# Designing a minibinder against barstar

The target was barstar (barnase inhibitor) from Micromonospora.

Target sequence: MSASWVIDLDGDVDRATLGRLRAVLGLSEVGRLGDDWDELFGEVKRTIAGVSTNVGLWRDVDSRGWRLDIDLLAEPDDSDVQDLLAAVRAQVEAAGVQVASIASRR

Starting binder sequence: NELTPEERRILFKIYVPIKDQLSLKLQQLVQAYYAAKAKAPTSKAADEEAKRLKAEIFVVFALFKAAQDKARELL

Predicted complex (target, then binder):
Amino acid sequence: MSASWVIDLDGDVDRATLGRLRAVLGLSEVGRLGDDWDELFGEVKRTIAGVSTNVGLWRDVDSRGWRLDIDLLAEPDDSDVQDLLAAVRAQVEAAGVQVASIASRR
Amino acid sequence: NELTPEERRILFKIYVPIKDQLSLKLQQLVQAYYAAKAKAPTSKAADEEAKRLKAEIFVVFALFKAAQDKARELL
């Protein structure tokens, strides 16, 4: 199972939605929507579904598309990774954001 | 020529704390930048500070991304 995952988010993220994403995922307050040069909008190290992870919320400078970068901080157990991704998807959906895709970075 | 699994684990444990320290520094710099930017319309000193902080943010962010990329390659 890959140690790095990308969750592409569907649609734009306005200020209220950014606040909800940060709250449900526990992300730091980094980056502002009004600054075109900002790419990173939050980061956290936390245990999700028993897996030590780093979660980052990113906006691509060119496409303006939004994604979560999920980095495992230890070798994954296959069943734990699926539980991790399901938990993150559920949190993203709880913030009112649809997931467009989930793919390993490998 | 390639790293052994043990060498990869050692380097991973080096780069993750470096990335974490850079992330914390980035948050501190961004906070200071926005504080200076808020004062910039009425203070030339704050305006100059904001410009200096923005330049430092780009440097630290580049280092952060590099450390993150290295950690991803190693695990």

All structures and outcomes here came from computation, and none was measured in an experiment.

## The binder's two helices

Round 1 tested p.Ile10Glu/p.Gln27Arg/p.Ala62Pro/p.Leu75Asn. Binder Gln27 had rested against target Val30 and binder Leu75 against target Ala3, while the other two had no regular partner. Adding these substitutions was predicted to make binding much weaker. No reliable complex emerged to explain why, though proline may have disrupted the second helix. The starting design remained the current lead.

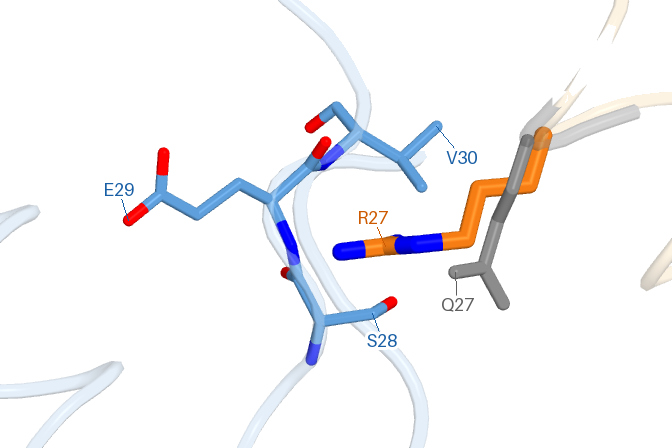
The p.Gln27Arg site overlaid on the lead's pose, with the old side chain gray, the new one orange, and target Ser28, Glu29 and Val30 blue. Dashes in these pictures mark polar contacts in a single prediction; the text follows the consensus of the predictions, so the two can differ.

Round 2 made p.Ser23Arg/p.Ile57Leu. The serine had hydrogen-bonded to target Glu43, and the isoleucine had leaned on target Trp37. The pair greatly weakened the modelled interaction and was dropped. The binder could not be placed with confidence, perhaps because arginine, despite its complementary charge, was too long for the serine's site.

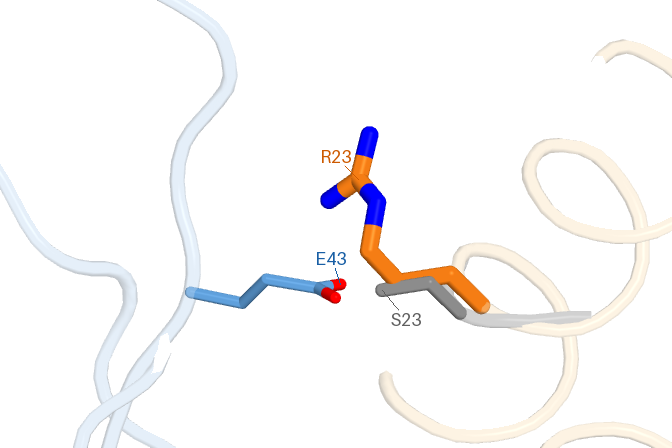
The p.Ser23Arg site beside target Glu43, overlaid on the lead's pose.

Round 3 combined p.Asp20Glu/p.Phe61Gln/p.Gln68Tyr/p.Arg72Tyr. Binder Asp20 had formed a salt bridge with target Lys45, and binder Phe61 had covered target Glu39, Leu40 and Trp58. Binder Gln68 had grazed target Glu43, Trp58 and Asp71, while binder Arg72 had paired with target Asp69 and Asp71. The set was a large setback for predicted binding and gave no dependable structure. Losing the phenylalanine's packing or the arginine's charge was a plausible cause.

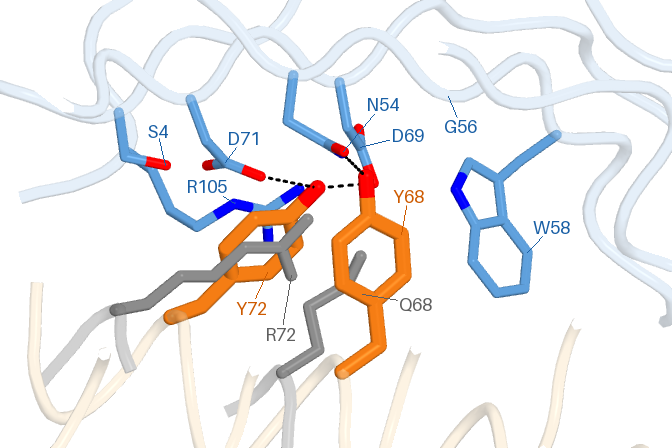
The p.Gln68Tyr/p.Arg72Tyr sites with target Trp58, Asp69, Asp71 and Arg105.

Round 4 introduced p.Tyr34Asn/p.Phe58Trp. The tyrosine had lain against target Arg32 and hydrogen-bonded to target Asp35 and Asp38, and the phenylalanine had met target Trp37. These substitutions were expected to make binding far weaker. The new contacts were unresolved, but asparagine may have fallen short of the aspartates, or tryptophan may have crowded its neighbor.

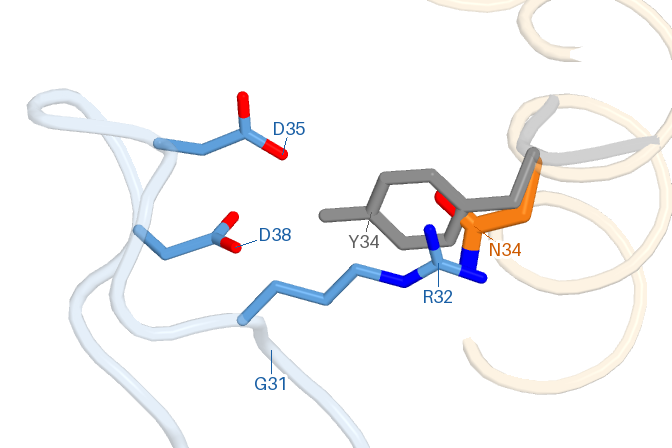
The p.Tyr34Asn site near target Arg32, Asp35 and Asp38, overlaid on the lead's pose.

## Around target Glu43 and Trp58

Round 5 tested p.Lys19Ser/p.Phe61Asn. Binder Lys19 had made a salt bridge to target Glu43 and a hydrogen bond to target Asn54, and binder Phe61 had sat over target Leu40 and Trp58. The pair sharply weakened the computed interaction, leaving no trustworthy arrangement. Short polar side chains probably supplied neither the lysine's charged reach nor the ring's nonpolar surface.

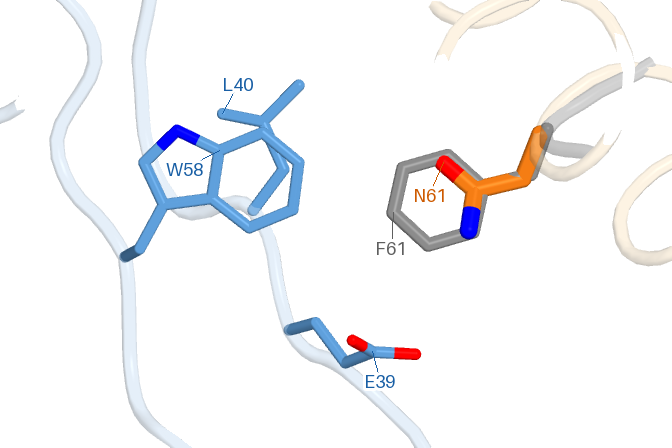
The p.Phe61Asn site with target Glu39, Leu40 and Trp58, overlaid on the lead's pose.

Round 6 made p.Lys19Ala/p.Val30Met/p.Lys37Leu/p.Gln68Gly. Binder Lys19 had held target Glu43, whereas the other three had only brushed the target, near its Gly31, Asp35 and Trp58 respectively. The combination was a major setback for predicted binding. No clear binding mode remained, and both the missing salt bridge and a helix loosened by glycine were possible reasons.

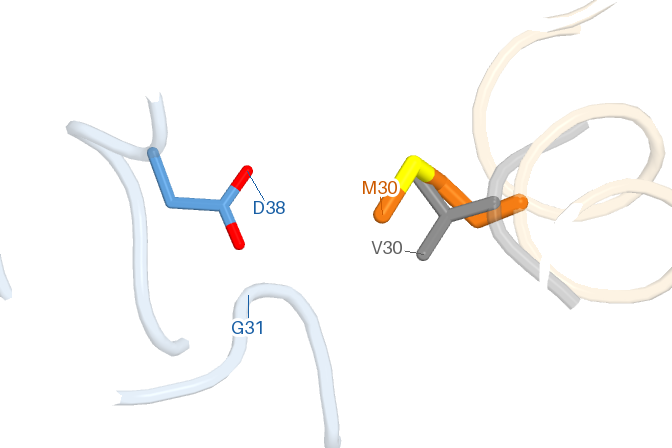
The binder's p.Val30Met site near target Gly31 and Asp38, overlaid on the lead's pose.

Round 7 combined p.Glu6Ala/p.Lys19Tyr/p.Gln68Arg/p.Leu75Asn. The glutamate had no consistent partner, the lysine had engaged target Glu43 and Asn54, the glutamine had skimmed target Trp58, and the leucine had touched target Ala3. Adding the set was predicted to make binding weaker, so the current lead stood.

Binder Arg68 now lay against target Trp58 and paired with target Asp69. Binder Asn75 stayed against target Ala3 and hydrogen-bonded to the backbone of target Leu72. However, binder Tyr19 hardly reached target Asn54, and binder Phe12 and Tyr33 left target Leu73 and Trp37 respectively. These losses, including the lysine's salt bridge, apparently outweighed the gains.

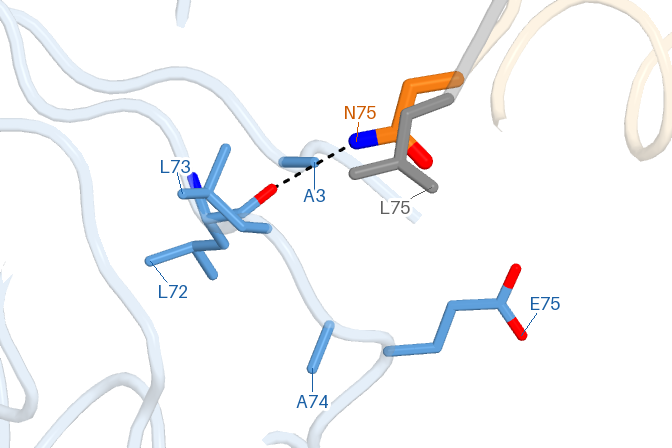
The p.Leu75Asn site with target Ala3, Leu72 and Leu73.

Round 8 introduced p.Lys19Ala/p.Lys65Arg. The first lysine had paired with target Glu43, and the second had paired with target Glu39 while lying along target Trp58. The substitutions severely weakened the modelled interaction, and no convincing complex was found. Because arginine preserved the charge at binder position 65, removing Lys19 was the likelier cause, though it was not tested alone.

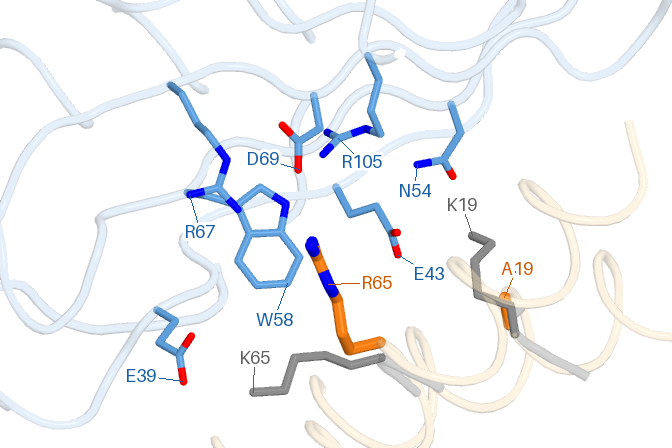
The p.Lys19Ala/p.Lys65Arg sites with target Glu39, Glu43, Asn54 and Trp58, overlaid on the lead's pose.

## The binder's ends and the target loop around Gly31

Round 9 tested p.Glu2Pro/p.Leu75Asn. The glutamate had made no lasting contact, and the leucine had rested on target Ala3. Introduced together, they were an improvement for predicted binding, and the variant became the current lead. Binder Pro2 found no partner, while binder Asn75 traded the packing for a hydrogen bond to the backbone of target Leu72. That bond may have anchored the binder's tail, although a contribution from the proline could not be excluded.

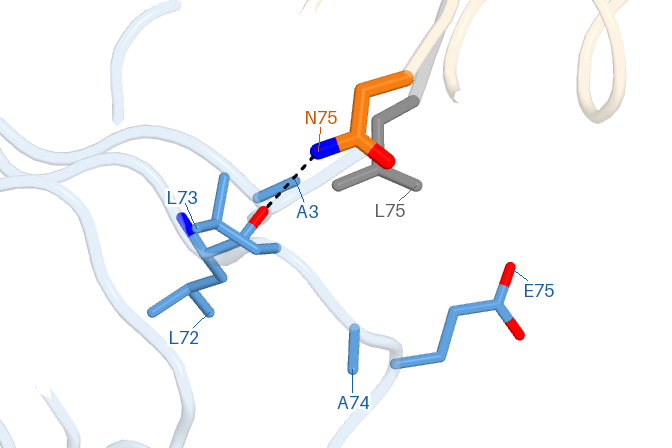
The p.Leu75Asn site beside target Ala3 and Leu72 through Glu75.

Round 10 made p.Val30Tyr/p.Gln68Arg. In the current lead, binder Val30 had touched the target's own Val30, and binder Gln68 had made glancing contact with target Glu43, Trp58 and Asp71. Adding the pair was expected to make binding tighter, and both were carried forward.

Binder Tyr30 spread across target Val30, Gly31, Trp37 and Asp38, hydrogen-bonding to that aspartate and to the valine's backbone. Binder Arg68 lay on target Trp58, albeit near the like charge of target Arg67, while binder Ile57 lost target Trp37. The longer side chains probably reached surface that their predecessors had left uncovered.

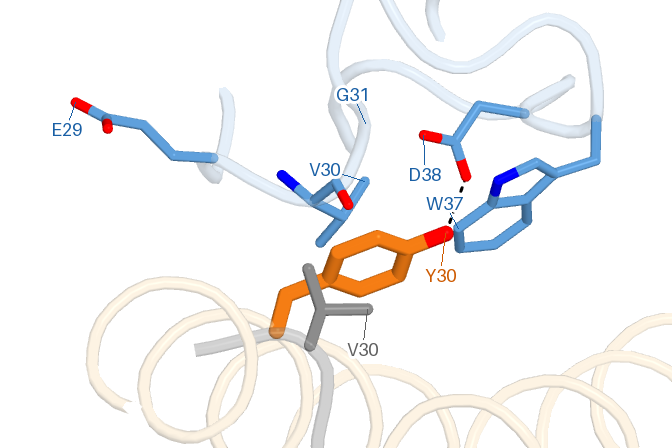
The binder's p.Val30Tyr site with target Val30, Gly31, Trp37 and Asp38.

## The target strand at Glu43 and Lys45

Round 11 introduced p.Lys19Met/p.Ser23Glu. Both original residues had bonded to target Glu43, and the lysine also to target Asn54. The pair greatly weakened the predicted interaction and was discarded. Binder Met19 found no stable partner, and binder Glu23 hydrogen-bonded to target Ser28 but sat close to target Glu43. Replacing attraction with repulsion there likely cost more than the packing regained on target Lys45 and Trp37 could repay.

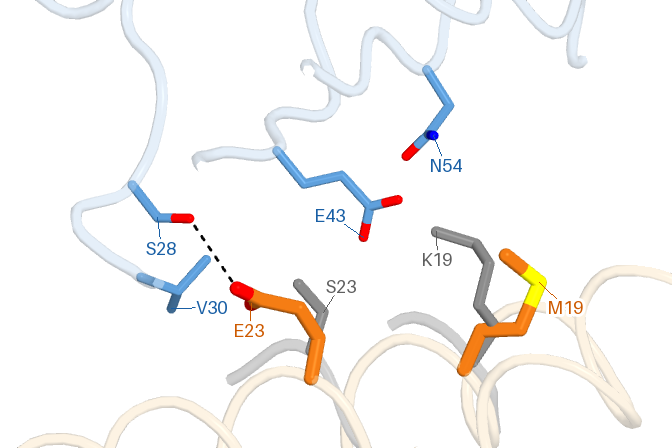
The p.Lys19Met/p.Ser23Glu sites with target Ser28, Val30, Glu43 and Asn54.

Round 12 combined p.Leu24Glu/p.Gln31Arg/p.Phe58Arg/p.Phe64Tyr. The first two positions had no regular contacts. Binder Phe58 had met target Trp37, and binder Phe64 had nestled against target Leu40, Glu43 and Trp58. The set was a large improvement for computed binding and became the current lead.

Binder Tyr64 kept the ring's packing and added a hydrogen bond to target Glu43, while the other new residues made no steady contact. Binder Tyr33 gained target Arg32 and Asp35, and binder Tyr34 shifted from target Arg32 to Gly31. Packing was lost between binder Tyr30 and target Asp38, and between binder Lys54 and target Trp37. The added hydroxyl offered the most direct explanation, but its share could not be separated from the rest.

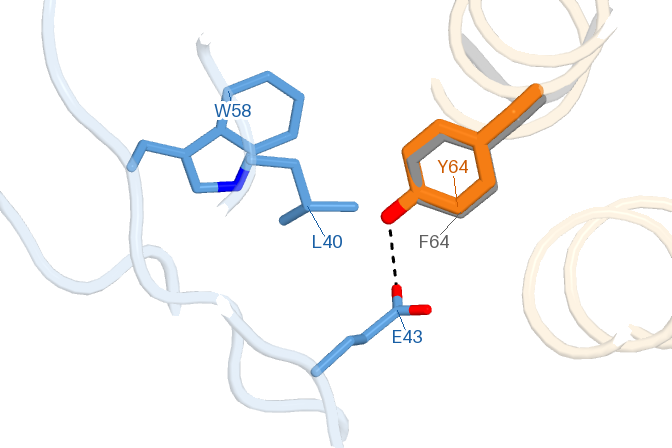
The p.Phe64Tyr site with target Leu40, Glu43 and Trp58.

Round 13 tested p.Phe12Ile/p.Asp20Lys. The phenylalanine had leaned on target Leu73, and the aspartate had paired with target Lys45. These substitutions were predicted to make binding much weaker. The binder's placement became uncertain, plausibly because a positive charge now faced the target's lysine, though losing the ring may also have mattered.

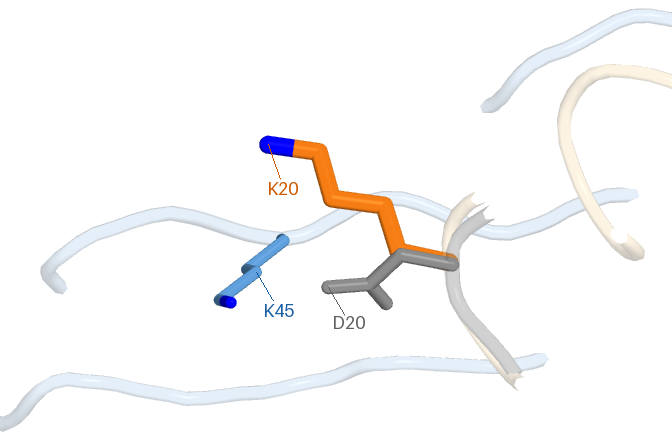
The p.Asp20Lys site opposite target Lys45, overlaid on the lead's pose.

Round 14 made p.Ser23Arg/p.Tyr64Met. Both original hydroxyls had bonded to target Glu43, and the tyrosine had also covered target Leu40 and Trp58. The pair sharply weakened the modelled interaction and yielded no reliable complex. As in round 2, arginine may have fitted poorly, and methionine offered neither a ring nor a hydroxyl.

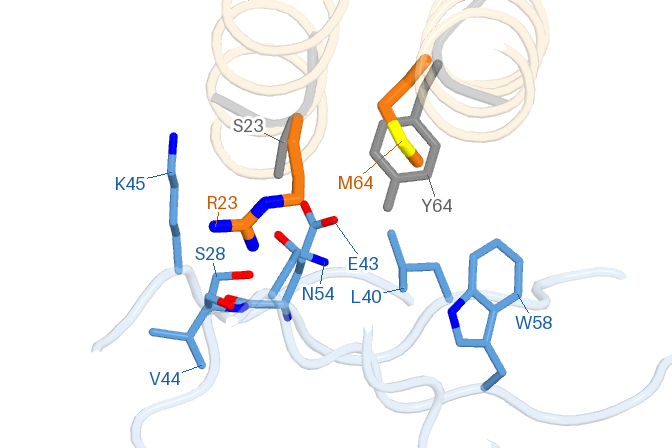
The p.Ser23Arg/p.Tyr64Met sites with target Leu40, Glu43 and Trp58, overlaid on the lead's pose.

## Target Trp58 and the nearby acidic residues

Round 15 combined p.Gln27Trp/p.Tyr64His/p.Arg68His/p.Arg72Gln. The glutamine had touched target Ser28, and the tyrosine target Leu40, Glu43 and Trp58. Both arginines had formed salt bridges with target Asp69 in the current lead, and binder Arg72 also with target Asp71. The set was a large setback for predicted binding.

Binder Trp27 still touched target Ser28, and binder His64 kept the bond to target Glu43 but lost target Leu40. Binder His68 hydrogen-bonded to target Asp69, and binder Gln72 to target Asp71 and Arg105, while binder Tyr33 and Asn75 lost hydrogen bonds. Neutral partners seemed poor replacements for arginines at the acidic patch, though the reduced packing could also have contributed.

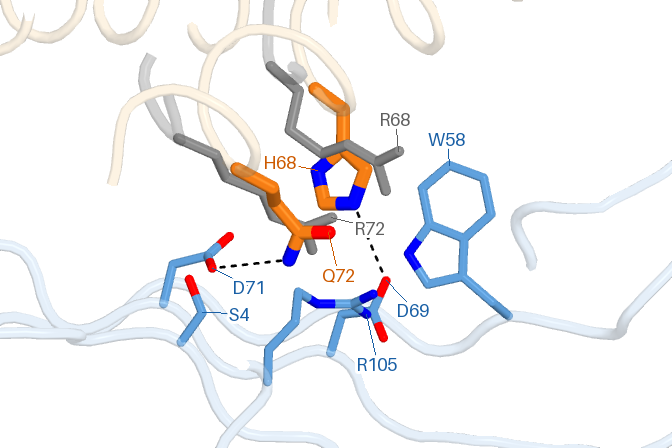
The p.Arg68His/p.Arg72Gln sites with target Trp58, Asp69, Asp71 and Arg105.

Round 16 introduced p.Ala45Gly/p.Lys65Phe. The alanine had no persistent contact, while the lysine had paired with target Glu39 and lain along target Trp58. Adding the pair was expected to leave binding about the same, so the current lead was kept. Binder Phe65 stayed on target Trp58 without the salt bridge, and binder Phe61 lost target Glu39. Either those contacts mattered little or aromatic packing compensated for them.

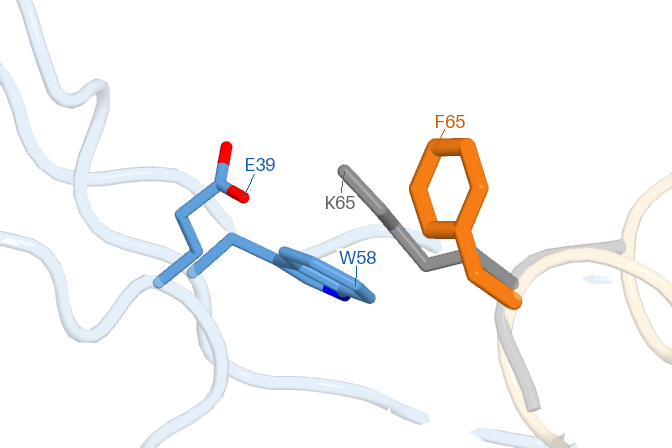
The p.Lys65Phe site with target Glu39 and Trp58.

Round 17 tested p.Tyr30His/p.Arg72Trp. The tyrosine had covered target Val30 and Gly31 and bonded to target Asp38, and the arginine had bridged target Asp69 and Asp71. The pair greatly weakened the computed interaction, with no well-defined complex. Histidine may have been too short to replace the tyrosine, and tryptophan brought bulk without charge to the aspartates.

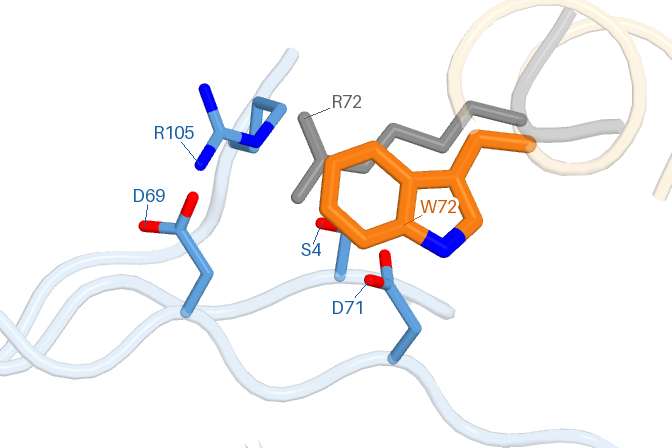
The p.Arg72Trp site with target Asp69, Asp71 and Arg105, overlaid on the lead's pose.

## The whole interface

The best design came from round 12 and carried p.Glu2Pro/p.Leu24Glu/p.Val30Tyr/p.Gln31Arg/p.Phe58Arg/p.Phe64Tyr/p.Gln68Arg/p.Leu75Asn. Its interface was modelled with confidence, and its predicted binding was far better than that of the starting design.

Final binder sequence: NPLTPEERRILFKIYVPIKDQLSEKLQQLYRAYYAAKAKAPTSKAADEEAKRLKAEIRVVFALYKAARDKARELN

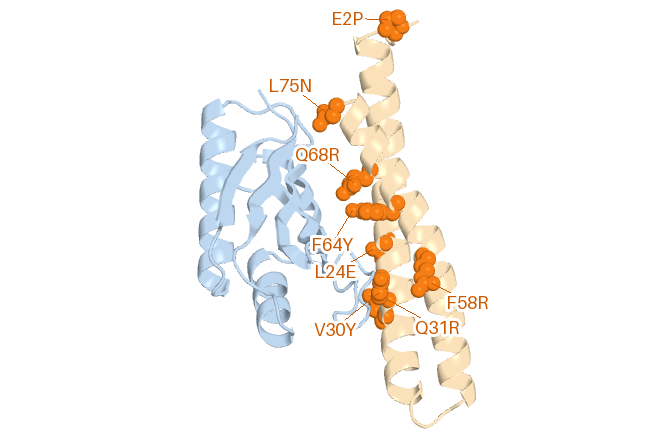
The final complex, with the target pale blue, the binder pale orange and side chains that differ from the start as orange spheres.

The predictions favored a binder that surrounded target Glu43 with a positive charge from Lys19 and hydroxyls from Ser23 and Tyr64, and that covered target Leu40 and Trp58 with the rings of its Phe61 and Tyr64. They also favored complementary charges, with binder Asp20 facing target Lys45 and binder Arg68 and Arg72 facing the patch formed by target Asp69 and Asp71. Binder tyrosines at 30, 33 and 34 suited the target loop from Glu29 to Asp38 by offering both packing and hydrogen bonds. At the edge, binder Phe12 met target Leu73, and binder Asn75 bonded to the neighboring target backbone.

Binder positions 58 and 65 appeared more tolerant. The predictions disfavored variants that removed the binder's Lys19 or Arg72, put arginine or glutamate at its position 23, reversed the charge at 20, or replaced the ring at 61 with a polar amide. Because every round changed several residues, these preferences remained inferences from combinations.